The starting design was a nanobody of 117 residues, modelled against a head-tail adaptor protein from Hyphomicrobiales.

Target sequence: MTRPGNFDRVIILERLTKVVQPSGSVKEQWQPLATVRAALIQKSATELLTGFGEEESGTTLFHMHYFAGLTTADRVSYSGTPYDLKEITEIGRRRGLILKATAST

Starting nanobody: QVQLQESGGGLVQPGGSLRLSCAASGSISDSHIIGWYRQAPGKQREPVAISITESYIRYAEPVKGRFTISRDNAQNKVYLQMNSLKPEDTAVYYCWLAPYYSDDGSWGQGTQVTVSS

Computed backbone of the complex, before any changes:
């Protein structure tokens, strides 16, 4: 059904990749998968999830269009802050995703 | 502000069922979070069920497997099916509705559910 044009935030989906250096050593680097638009779901909903036993302090829910292959080993960079993905929930049949994320401190 | 009105409460015996309805004065869309809360006498209002999307639904532990939240956006209605009711479910039940990206939620006025043998 019609989705409002409220994806007013920009996030970067990132994946940890092992890169062999010229020296032969291995370095882990976060590499961008995509830059996508998303919406932040309101804080009161995030707080309510705590009452359902599903929530750490500082959890943020991102709502975005469907993106294939994203896993909880990936992360989100938003406004220069990395967020660990804790849960990814698909909306409908490939219509969208809800990303449950916590800021990496 | 959207106005919400609950209905369908009443007196029921333990093990019985009730279906609560919540009618909204404005449009409900796929970008609304809907929820049901309850408040027993002398206690704080507590969450019962929340639907962030039609497939992202969470229930409070005491009601898992017994209660089902649903919505009918075409009719601007939200429902709570309550099965296998227990005396501990006795409370005033409130409907709640809010847009995804705004902290402007609306509360219903509540409907009494009493589970008593």
């Amino acid at each position: 059904m019609t989705r409002p044009g409220n994806f007013d935030r920009v996030i970067i989906l990132e994946r940890l990749t092992k890169v062999v250096q010229p020296s032969g050593s291995v370095k882990e680097q976060w590499q961008p998968l995509a830059t996508v638009r998303a919406a932040l779901i309101q804080k009161s909903a995030t707080e309510l999830l705590t009452g359902f036993g599903e929530e750490e302090s500082g959890t943020t829910l991102f709502h975005m269009h469907y993106f294939a292959g994203l896993t909880t080993a990936d992360r989100v960079s938003y406004s220069g802050t990395p967020y660990d993905l804790k849960e990814i929930t698909e909306i409908g049949r490939r219509r969208g995703l809800i990303l449950k994320a916590t800021a990496s401190t | 502000q959207v106005q919400l009105q609950e209905s369908g409460g009443g007196l029921v015996q333990p093990g019985g069922s009730l279906r609560l309805s919540c009618a909204a004065s404005g449009s409900i869309s796929d970008s609304h979070i809907i929820g049901w809360y309850r408040q027993a006498p002398g206690k704080q209002r507590e969450p019962v069920a929340i639907s962030i999307t039609e497939s992202y639904i969470r229930y409070a532990e005491p009601v898992k497997g017994r209660f089902t939240i649903s919505r009918d956006n075409a009719q601007n209605k939200v429902y709570l099916q309550m099965n296998s009711l227990k005396p501990e479910d006795t409370a005033v039940y409130y409907c709640w509705l809010a847009p995804y990206y705004s902290d402007d939620g609306s509360w219903g006025q509540g409907t009494q559910v009493t589970v008593s043998s």

Residues are numbered sequentially along each chain, not by an antibody scheme. The binder's framework and CDR2 covered a helical patch formed by the target's Leu48, Leu49 and Phe52, and CDR2 extended over neighbouring strands. CDR3 lay against the target's Ile41, Gln42 and His63, while CDR1 reached its Arg95. All structures and effects on binding were computed, not measured. Each step altered the current lead, initially this design, and was compared with it.

The first step changed Asp30 to Ser in CDR1, where the aspartate formed a salt bridge with the target's Arg95. With serine in place, predicted binding was weaker. The variant could not be placed reliably, but a short, neutral side chain cannot supply that charge pairing, which probably explained the loss.

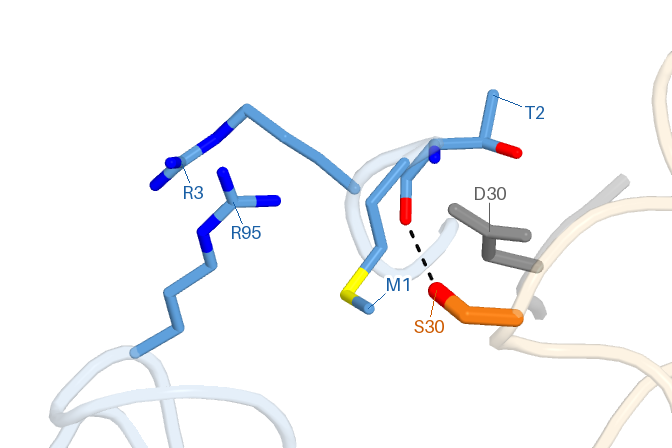
Asp30 to Ser near the target's Arg3 and Arg95, with the old side chain gray, the new one orange and target residues blue. Dashes in these pictures mark polar contacts in a single prediction; the discussion ignores those that don't recur across predictions.

The next step combined Tyr56 to Thr in CDR2 with Asp104 to Glu in CDR3. The tyrosine rested on the target's Thr89 and Ile98, while the aspartate had no lasting contact. Carrying both, the binder was impaired in modelled binding, and its position became uncertain. Losing the ring was the likelier cause, although neither change was tested alone.

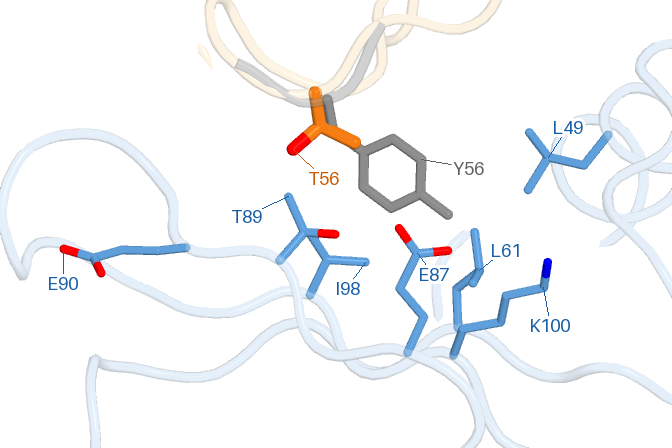
Tyr56 to Thr, overlaid on the earlier pose, beside the target's Leu61, Thr89 and Ile98.

Ile50 to Arg and Thr53 to Ser in CDR2 came with Pro99 to Leu and Asp104 to Leu in CDR3. Ile50 lay against the target's Leu48 and Phe52, Thr53 touched its Ile91, Pro99 made a backbone hydrogen bond to its Gln42, and Asp104 was free. The set was predicted to make the nanobody bind worse, and no dependable arrangement emerged. Putting a charge on the hydrophobic helical patch was one plausible cost.

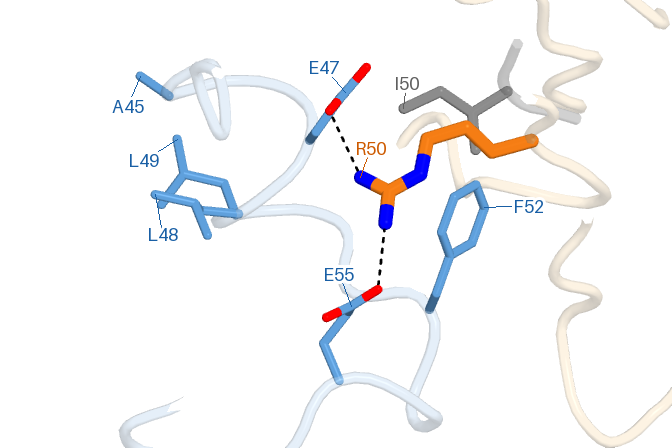
Ile50 to Arg beside the target's Leu48, Leu49 and Phe52.

Tyr56 to Phe removed only the hydroxyl from the CDR2 ring lying on the target's Thr89 and Ile98. The computed effect was favorable, and the variant became the current lead. Phenylalanine kept those partners and added Leu49, Leu61 and Lys100. Elsewhere, the binder's Asp30 met Ile91, Thr53 left it, and Tyr101 reached His63. Without a polar tip to accommodate, the ring apparently settled better into this largely hydrophobic site.

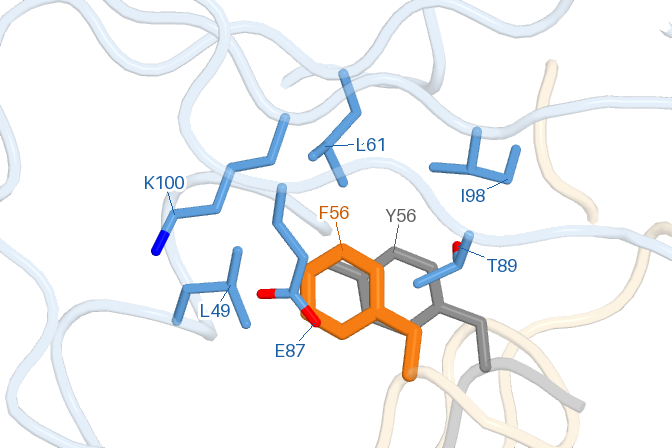
Tyr56 to Phe among the target's Leu49, Leu61, Thr89, Ile98 and Lys100.

Ile57 to Leu in CDR2 was paired with Tyr100 to Phe in CDR3. Ile57 had no regular partner, whereas Tyr100 sat on the target's Ile41, His63 and Ile98 and shared a backbone hydrogen bond with Gln42. With the pair in place, predicted binding was stronger, and both were carried forward. Phe100 kept the same contacts and Leu57 made none, while the binder's Arg58 gained packing against the target's Glu54, and Tyr101 against Leu40. A less polar ring may have suited the isoleucines, but the credit could not be divided.

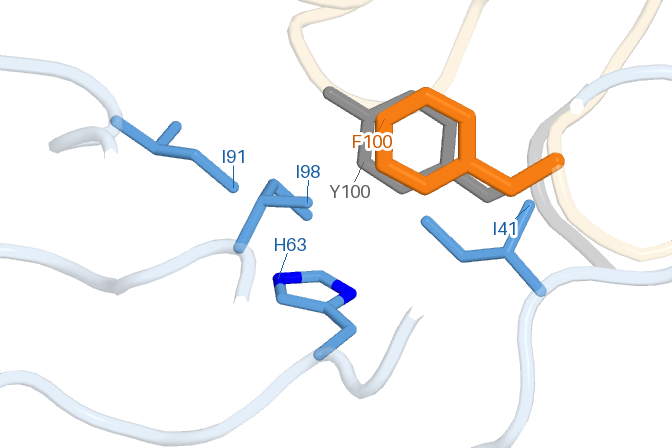
Tyr100 to Phe among the target's Ile41, His63, Ile91 and Ile98.

Ile52 to Val and Arg58 to Lys followed, both in CDR2. Ile52 touched the target's Leu49. Arg58 lay on its Phe52 and Glu54 and formed salt bridges with Glu54 and Glu87, despite the like charge of Lys100 nearby. The variant was greatly impaired in modelled binding and had no trustworthy placement. Lysine keeps the charge but lacks arginine's broad, flat tip, which may have been needed to engage both glutamates. The shorter valine could also have loosened the packing.

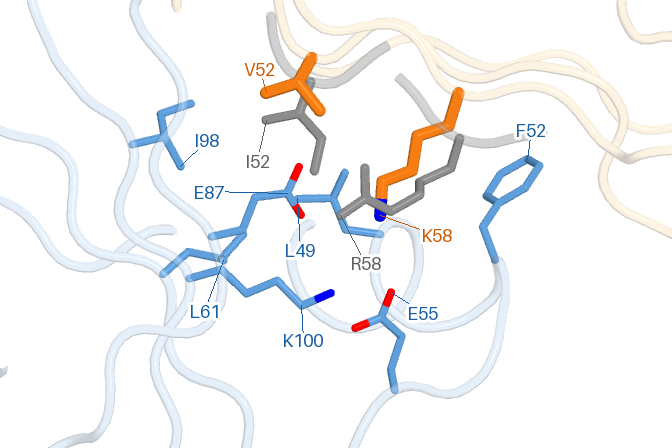
Arg58 to Lys and Ile52 to Val near the target's Leu49, Phe52, Glu87 and Lys100.

Another step joined Phe56 to Val with Tyr101 to Gln. Phe56 filled the site around the target's Leu61 and Ile98, while Tyr101, in CDR3, covered its Ala39, Leu40 and Ile41 and hydrogen-bonded to His63. These changes were predicted to make the nanobody bind far worse. Its orientation was unresolved, but giving up both rings presumably left much of the surface uncovered.

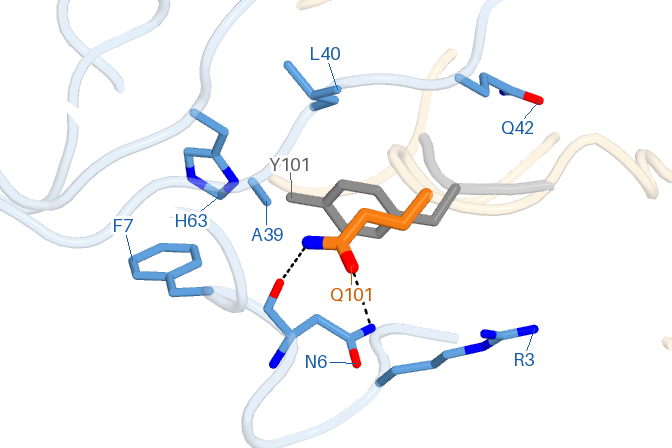
Tyr101 to Gln near the target's Asn6, Ala39, Leu40 and His63.

Phe100 to Trp enlarged the CDR3 ring resting on the target's Ile41, His63 and Ile98. Its computed effect was unfavorable. Tryptophan retained these contacts and the backbone bond to Gln42, and also reached Ile91, but the binder's Asp30 lost its own contact with Ile91. The bigger ring may have crowded the site, so touching more residues need not mean fitting better.

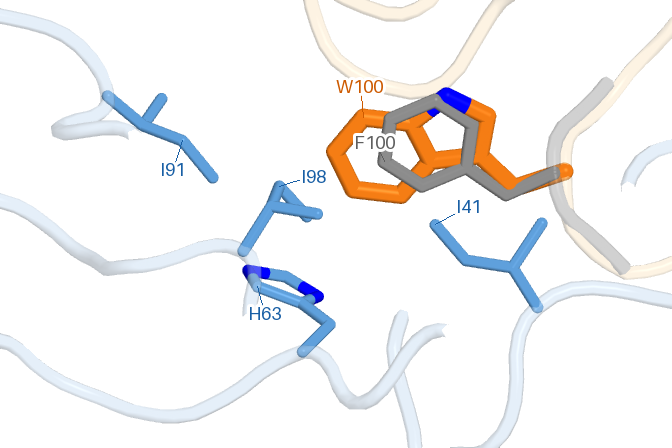
Phe100 to Trp among the target's Ile41, His63, Ile91 and Ile98.

Tyr101 to Gln returned alongside Ser31 to Gln in CDR1. The serine only grazed the target's Arg3 and His63, and the tyrosine lay along Ala39 to Ile41, bonded to His63. Predicted binding was about the same, and the current lead stayed. Gln31 met His63 and hydrogen-bonded to the backbone of Gly5, Gln101 met Ala39 and bonded to the backbone of Asn6, and Phe100 gained Ile91. These contacts may have offset the missing ring. The result also pointed to Phe56 to Val as the main liability in the earlier pairing.

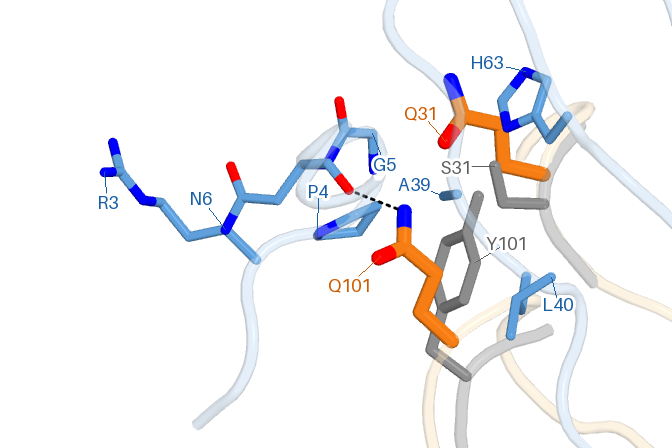
Tyr101 to Gln and Ser31 to Gln near the target's Gly5, Asn6, Ala39 and His63.

Ser55 to Asp, Phe56 to Ser and Tyr59 to Leu in CDR2 were combined with Tyr101 to Arg. Ser55 brushed the target's Thr89 and Glu90, Tyr59 brushed its Phe52, and Phe56 and Tyr101 occupied their sites at Leu61 and Ala39. Carrying these, the binder was severely impaired in predicted binding, with no clear docking position. A small polar residue at 56 probably left the hydrophobic site empty, though the other changes may have contributed.

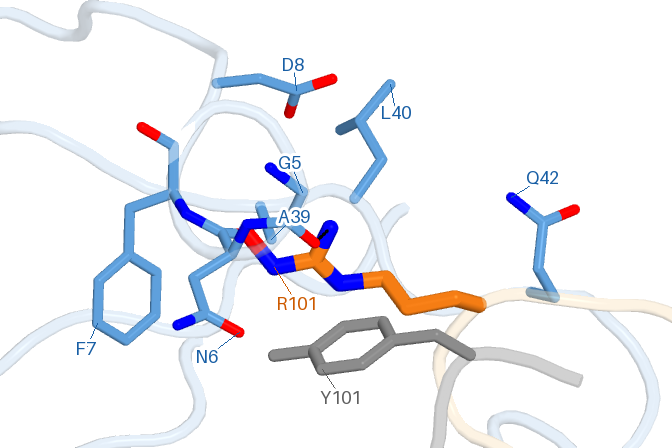
Tyr101 to Arg near the target's Asn6, Asp8, Ala39 and Leu40.

Tyr59 to Phe was then tried with Phe100 to His, Tyr101 to Lys and Ser102 to Val. Tyr59 skimmed the target's Phe52, the CDR3 rings covered its Ala39 to Ile41 and His63, with Phe100 also on Ile98, and Ser102 had no steady partner. The nanobody was expected to bind worse. His100 lost His63 and Ile98, Asp30 lost Ile91, and Phe59 and Val102 made only glancing contact. Lys101 found a salt bridge with the target's Asp8 and backbone hydrogen bonds at Gly5 and Asn6, which apparently did not repay the lost packing.

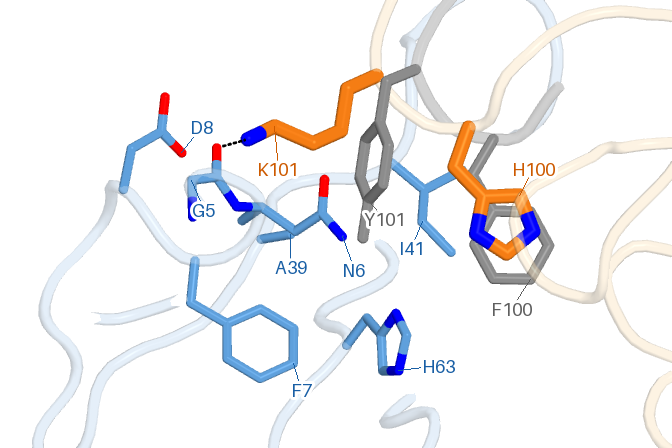
Tyr101 to Lys and Phe100 to His near the target's Asn6, Asp8, Ile41 and His63.

Thr53 to Ser accompanied Phe100 to Val. The threonine now touched the target's Ile91 and Ile98, and the phenylalanine spanned Ile41, His63 and Ile98. The modelled effect was unfavorable. Ser53 kept only Ile91, and Val100 only the backbone bond to Gln42. The binder's Tyr101 traded Leu40 for Asn6, and Arg58 lost packing on the target's Glu54. Valine, though hydrophobic, seemed too short to replace the ring.

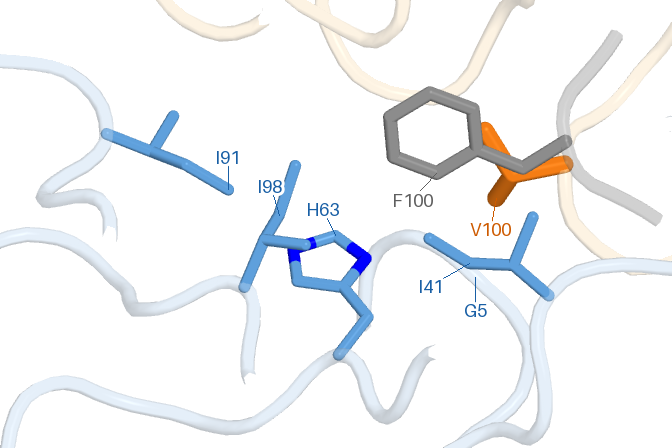
Phe100 to Val near the target's Ile41, His63, Ile91 and Ile98.

Ile50 to Tyr and Arg58 to Asn altered the residues covering the target's Leu48 and Phe52 and pairing with its Glu54 and Glu87. With both in place, predicted binding was much weaker, and the complex could not be modelled with confidence. Asparagine has neither the charge nor the reach for those salt bridges, and tyrosine may have been too bulky against the helix.

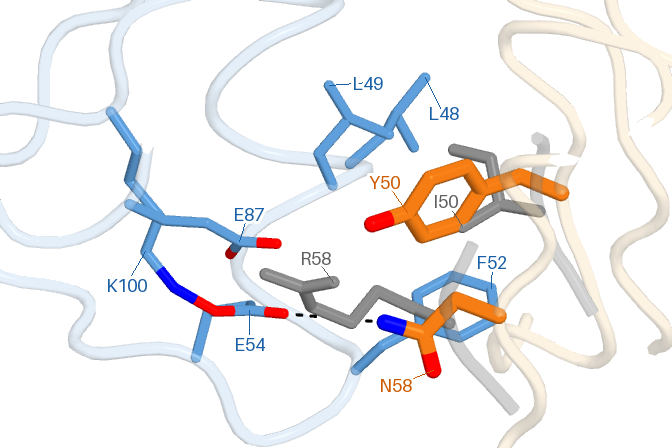
Arg58 to Asn and Ile50 to Tyr near the target's Leu48, Phe52, Glu54 and Glu87.

Phe100 to Ile came with Asp103 to Gln, both in CDR3. The ring lay across the target's Ile41, His63 and Ile98, while the aspartate just reached Ser44. This variant was impaired in computed binding. Ile100 kept Ile41 and the Gln42 bond but lost the rest, Gln103 added a backbone hydrogen bond to Gln42, and Tyr101 shifted from Leu40 to Asn6. Again, a branched side chain appeared to cover the site less well than a flat ring.

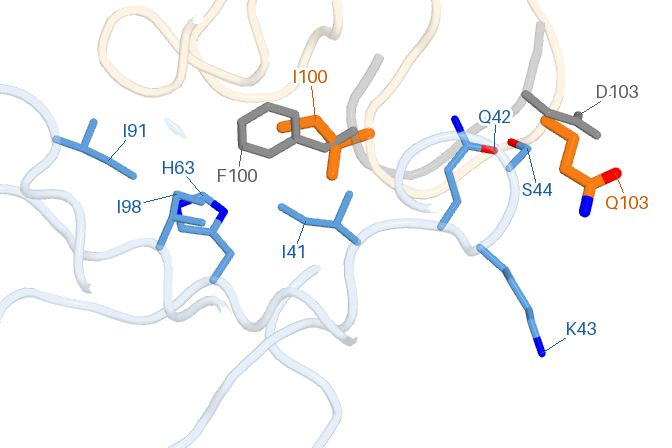
Phe100 to Ile and Asp103 to Gln near the target's Ile41, Gln42, Ser44 and His63.

Ser31 to Arg, Thr53 to Ala, Pro99 to Gly and Asp103 to Glu spanned all three loops. Ser31 lightly touched the target's Arg3 and His63, Thr53 lay on Ile91 and Ile98, Pro99 no longer had a steady contact, and Asp103 grazed Ser44. The set was predicted to make the nanobody bind better and entered the current lead. Arg31 lay against Gly5 and His63, Ala53 kept Ile91, Gly99 made a backbone hydrogen bond to Gln42, and Glu103 brushed Gln42. The binder's Ile52 gained Ile98 as Phe100 lost it, and the binder's Glu54 bonded to the backbone of Gly92. Longer reach at 31 and flexibility at 99 may have helped, but neither was isolated.

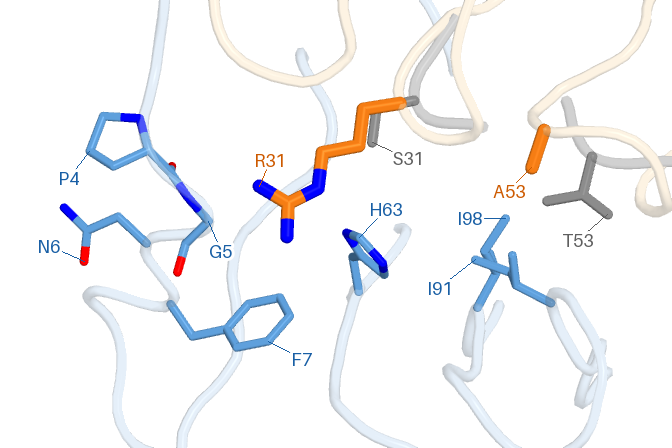
Ser31 to Arg and Thr53 to Ala near the target's Gly5, His63, Ile91 and Ile98.

His32 to Thr in CDR1 was paired with Ser55 to Gly in CDR2. The histidine had no persistent partner, and the serine hydrogen-bonded to the backbone of the target's Glu90. The computed effect was favorable, and both were kept. Thr32 made no contact and Gly55 only skimmed Thr89, but Phe100 gained Ile91 and Ile98, and Tyr101 gained Ile41. The binder's Ile52, Ala53 and Glu54 lost their packing or bonding with Ile98, Ile91 and Gly92. The new residues' own contacts did not explain the gain; the loops may have resettled to favor the CDR3 rings.

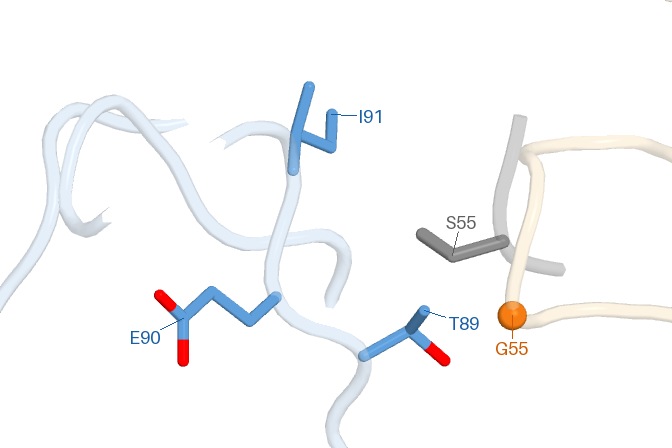
Ser55 to Gly beside the target's Thr89, Glu90 and Ile91.

Asp30 to Lys reversed the charge of the CDR1 residue that touched the target's Ile91 and paired with Arg95. With lysine in place, predicted binding was weaker. It lay against Ile91 and Gly92, but the salt bridge was gone. As with serine, the result suggested that Arg95 needed an acidic partner.

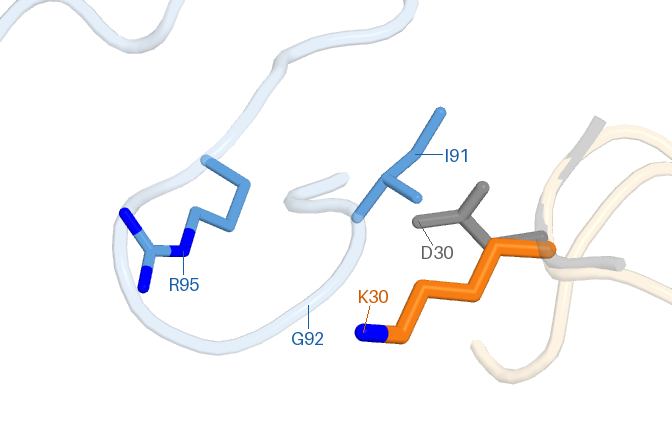
Asp30 to Lys beside the target's Ile91, Gly92 and Arg95.

Asp30 to Asn was combined with Ile52 to Leu, Gly55 to Trp and Ser102 to Asp. Asp30 held the target's Ile91 and Arg95, while the others made only light contact: Ile52 with Ile41, Ala45, Leu61 and Ile98, Gly55 with Thr89, and Ser102 with Gln42. The binder was greatly impaired in modelled binding. Leu52 met Leu61, Asp102 made a backbone hydrogen bond to Gln42, and the framework's Tyr37 gained Leu48. However, Asn30 lost the salt bridge and Trp55 found little to rest on, and either could have contributed to the drop.

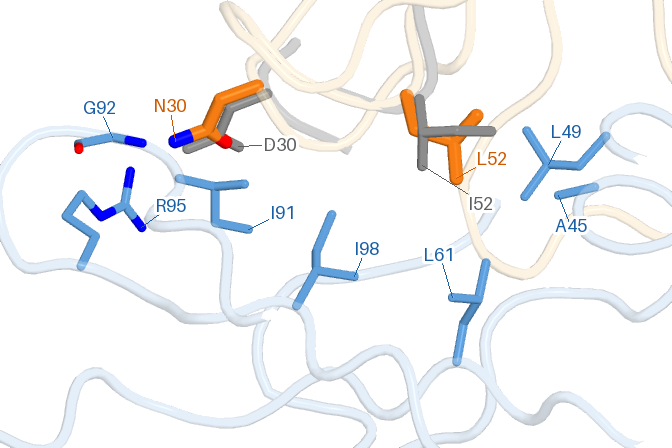
Asp30 to Asn and Ile52 to Leu near the target's Leu49, Leu61, Ile91 and Arg95.

The best design overall was the lead that emerged from His32 to Thr and Ser55 to Gly, and it also carried Arg31, Ala53, Phe56, Leu57, Gly99, Phe100 and Glu103. It was predicted to bind far better than the start, with moderate confidence in its modelled interface.

Final nanobody: QVQLQESGGGLVQPGGSLRLSCAASGSISDRTIIGWYRQAPGKQREPVAISIAEGFLRYAEPVKGRFTISRDNAQNKVYLQMNSLKPEDTAVYYCWLAGFYSEDGSWGQGTQVTVSS

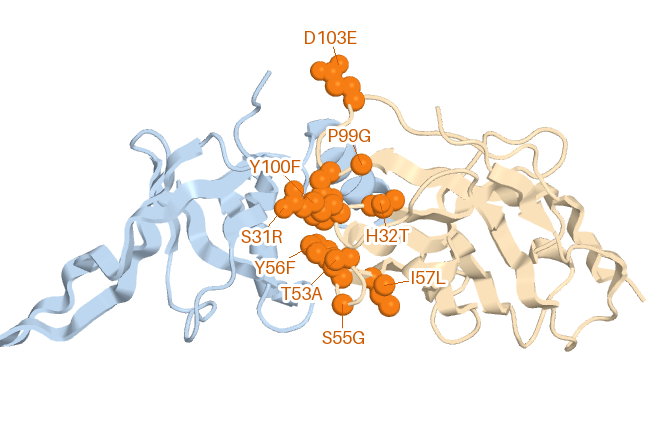
The final complex, with the target pale blue, the binder pale orange and side chains that differ from the start as orange spheres.

Against this target, the predictions favored phenylalanine at two binder positions: 56, among the target's Leu49, Leu61, Thr89 and Ile98, and 100, over its Ile41, His63, Ile91 and Ile98 with a backbone bond to Gln42. They favored an acid at 30 for the target's Arg95 and, on evidence from combined changes only, arginine at 58 for its Glu54 and Glu87. The binder's Pro47, Ile50 and Trp96 gave nonpolar cover to the helical patch around Leu48 and Phe52. Position 101 was more forgiving, with tyrosine retained but glutamine tolerated alongside Gln31. A long side chain at 31 and small ones at 53, 55 and 99 belonged to favorable combinations, though none was tested alone.

The predictions argued against removing or reversing the charge at 30, shrinking either phenylalanine, or enlarging position 100 to tryptophan, and more tentatively against replacing Ile50 or Arg58. They favored preserving close-fitting rings and matched charges over trading them for extra polar contacts at the edge of the interface.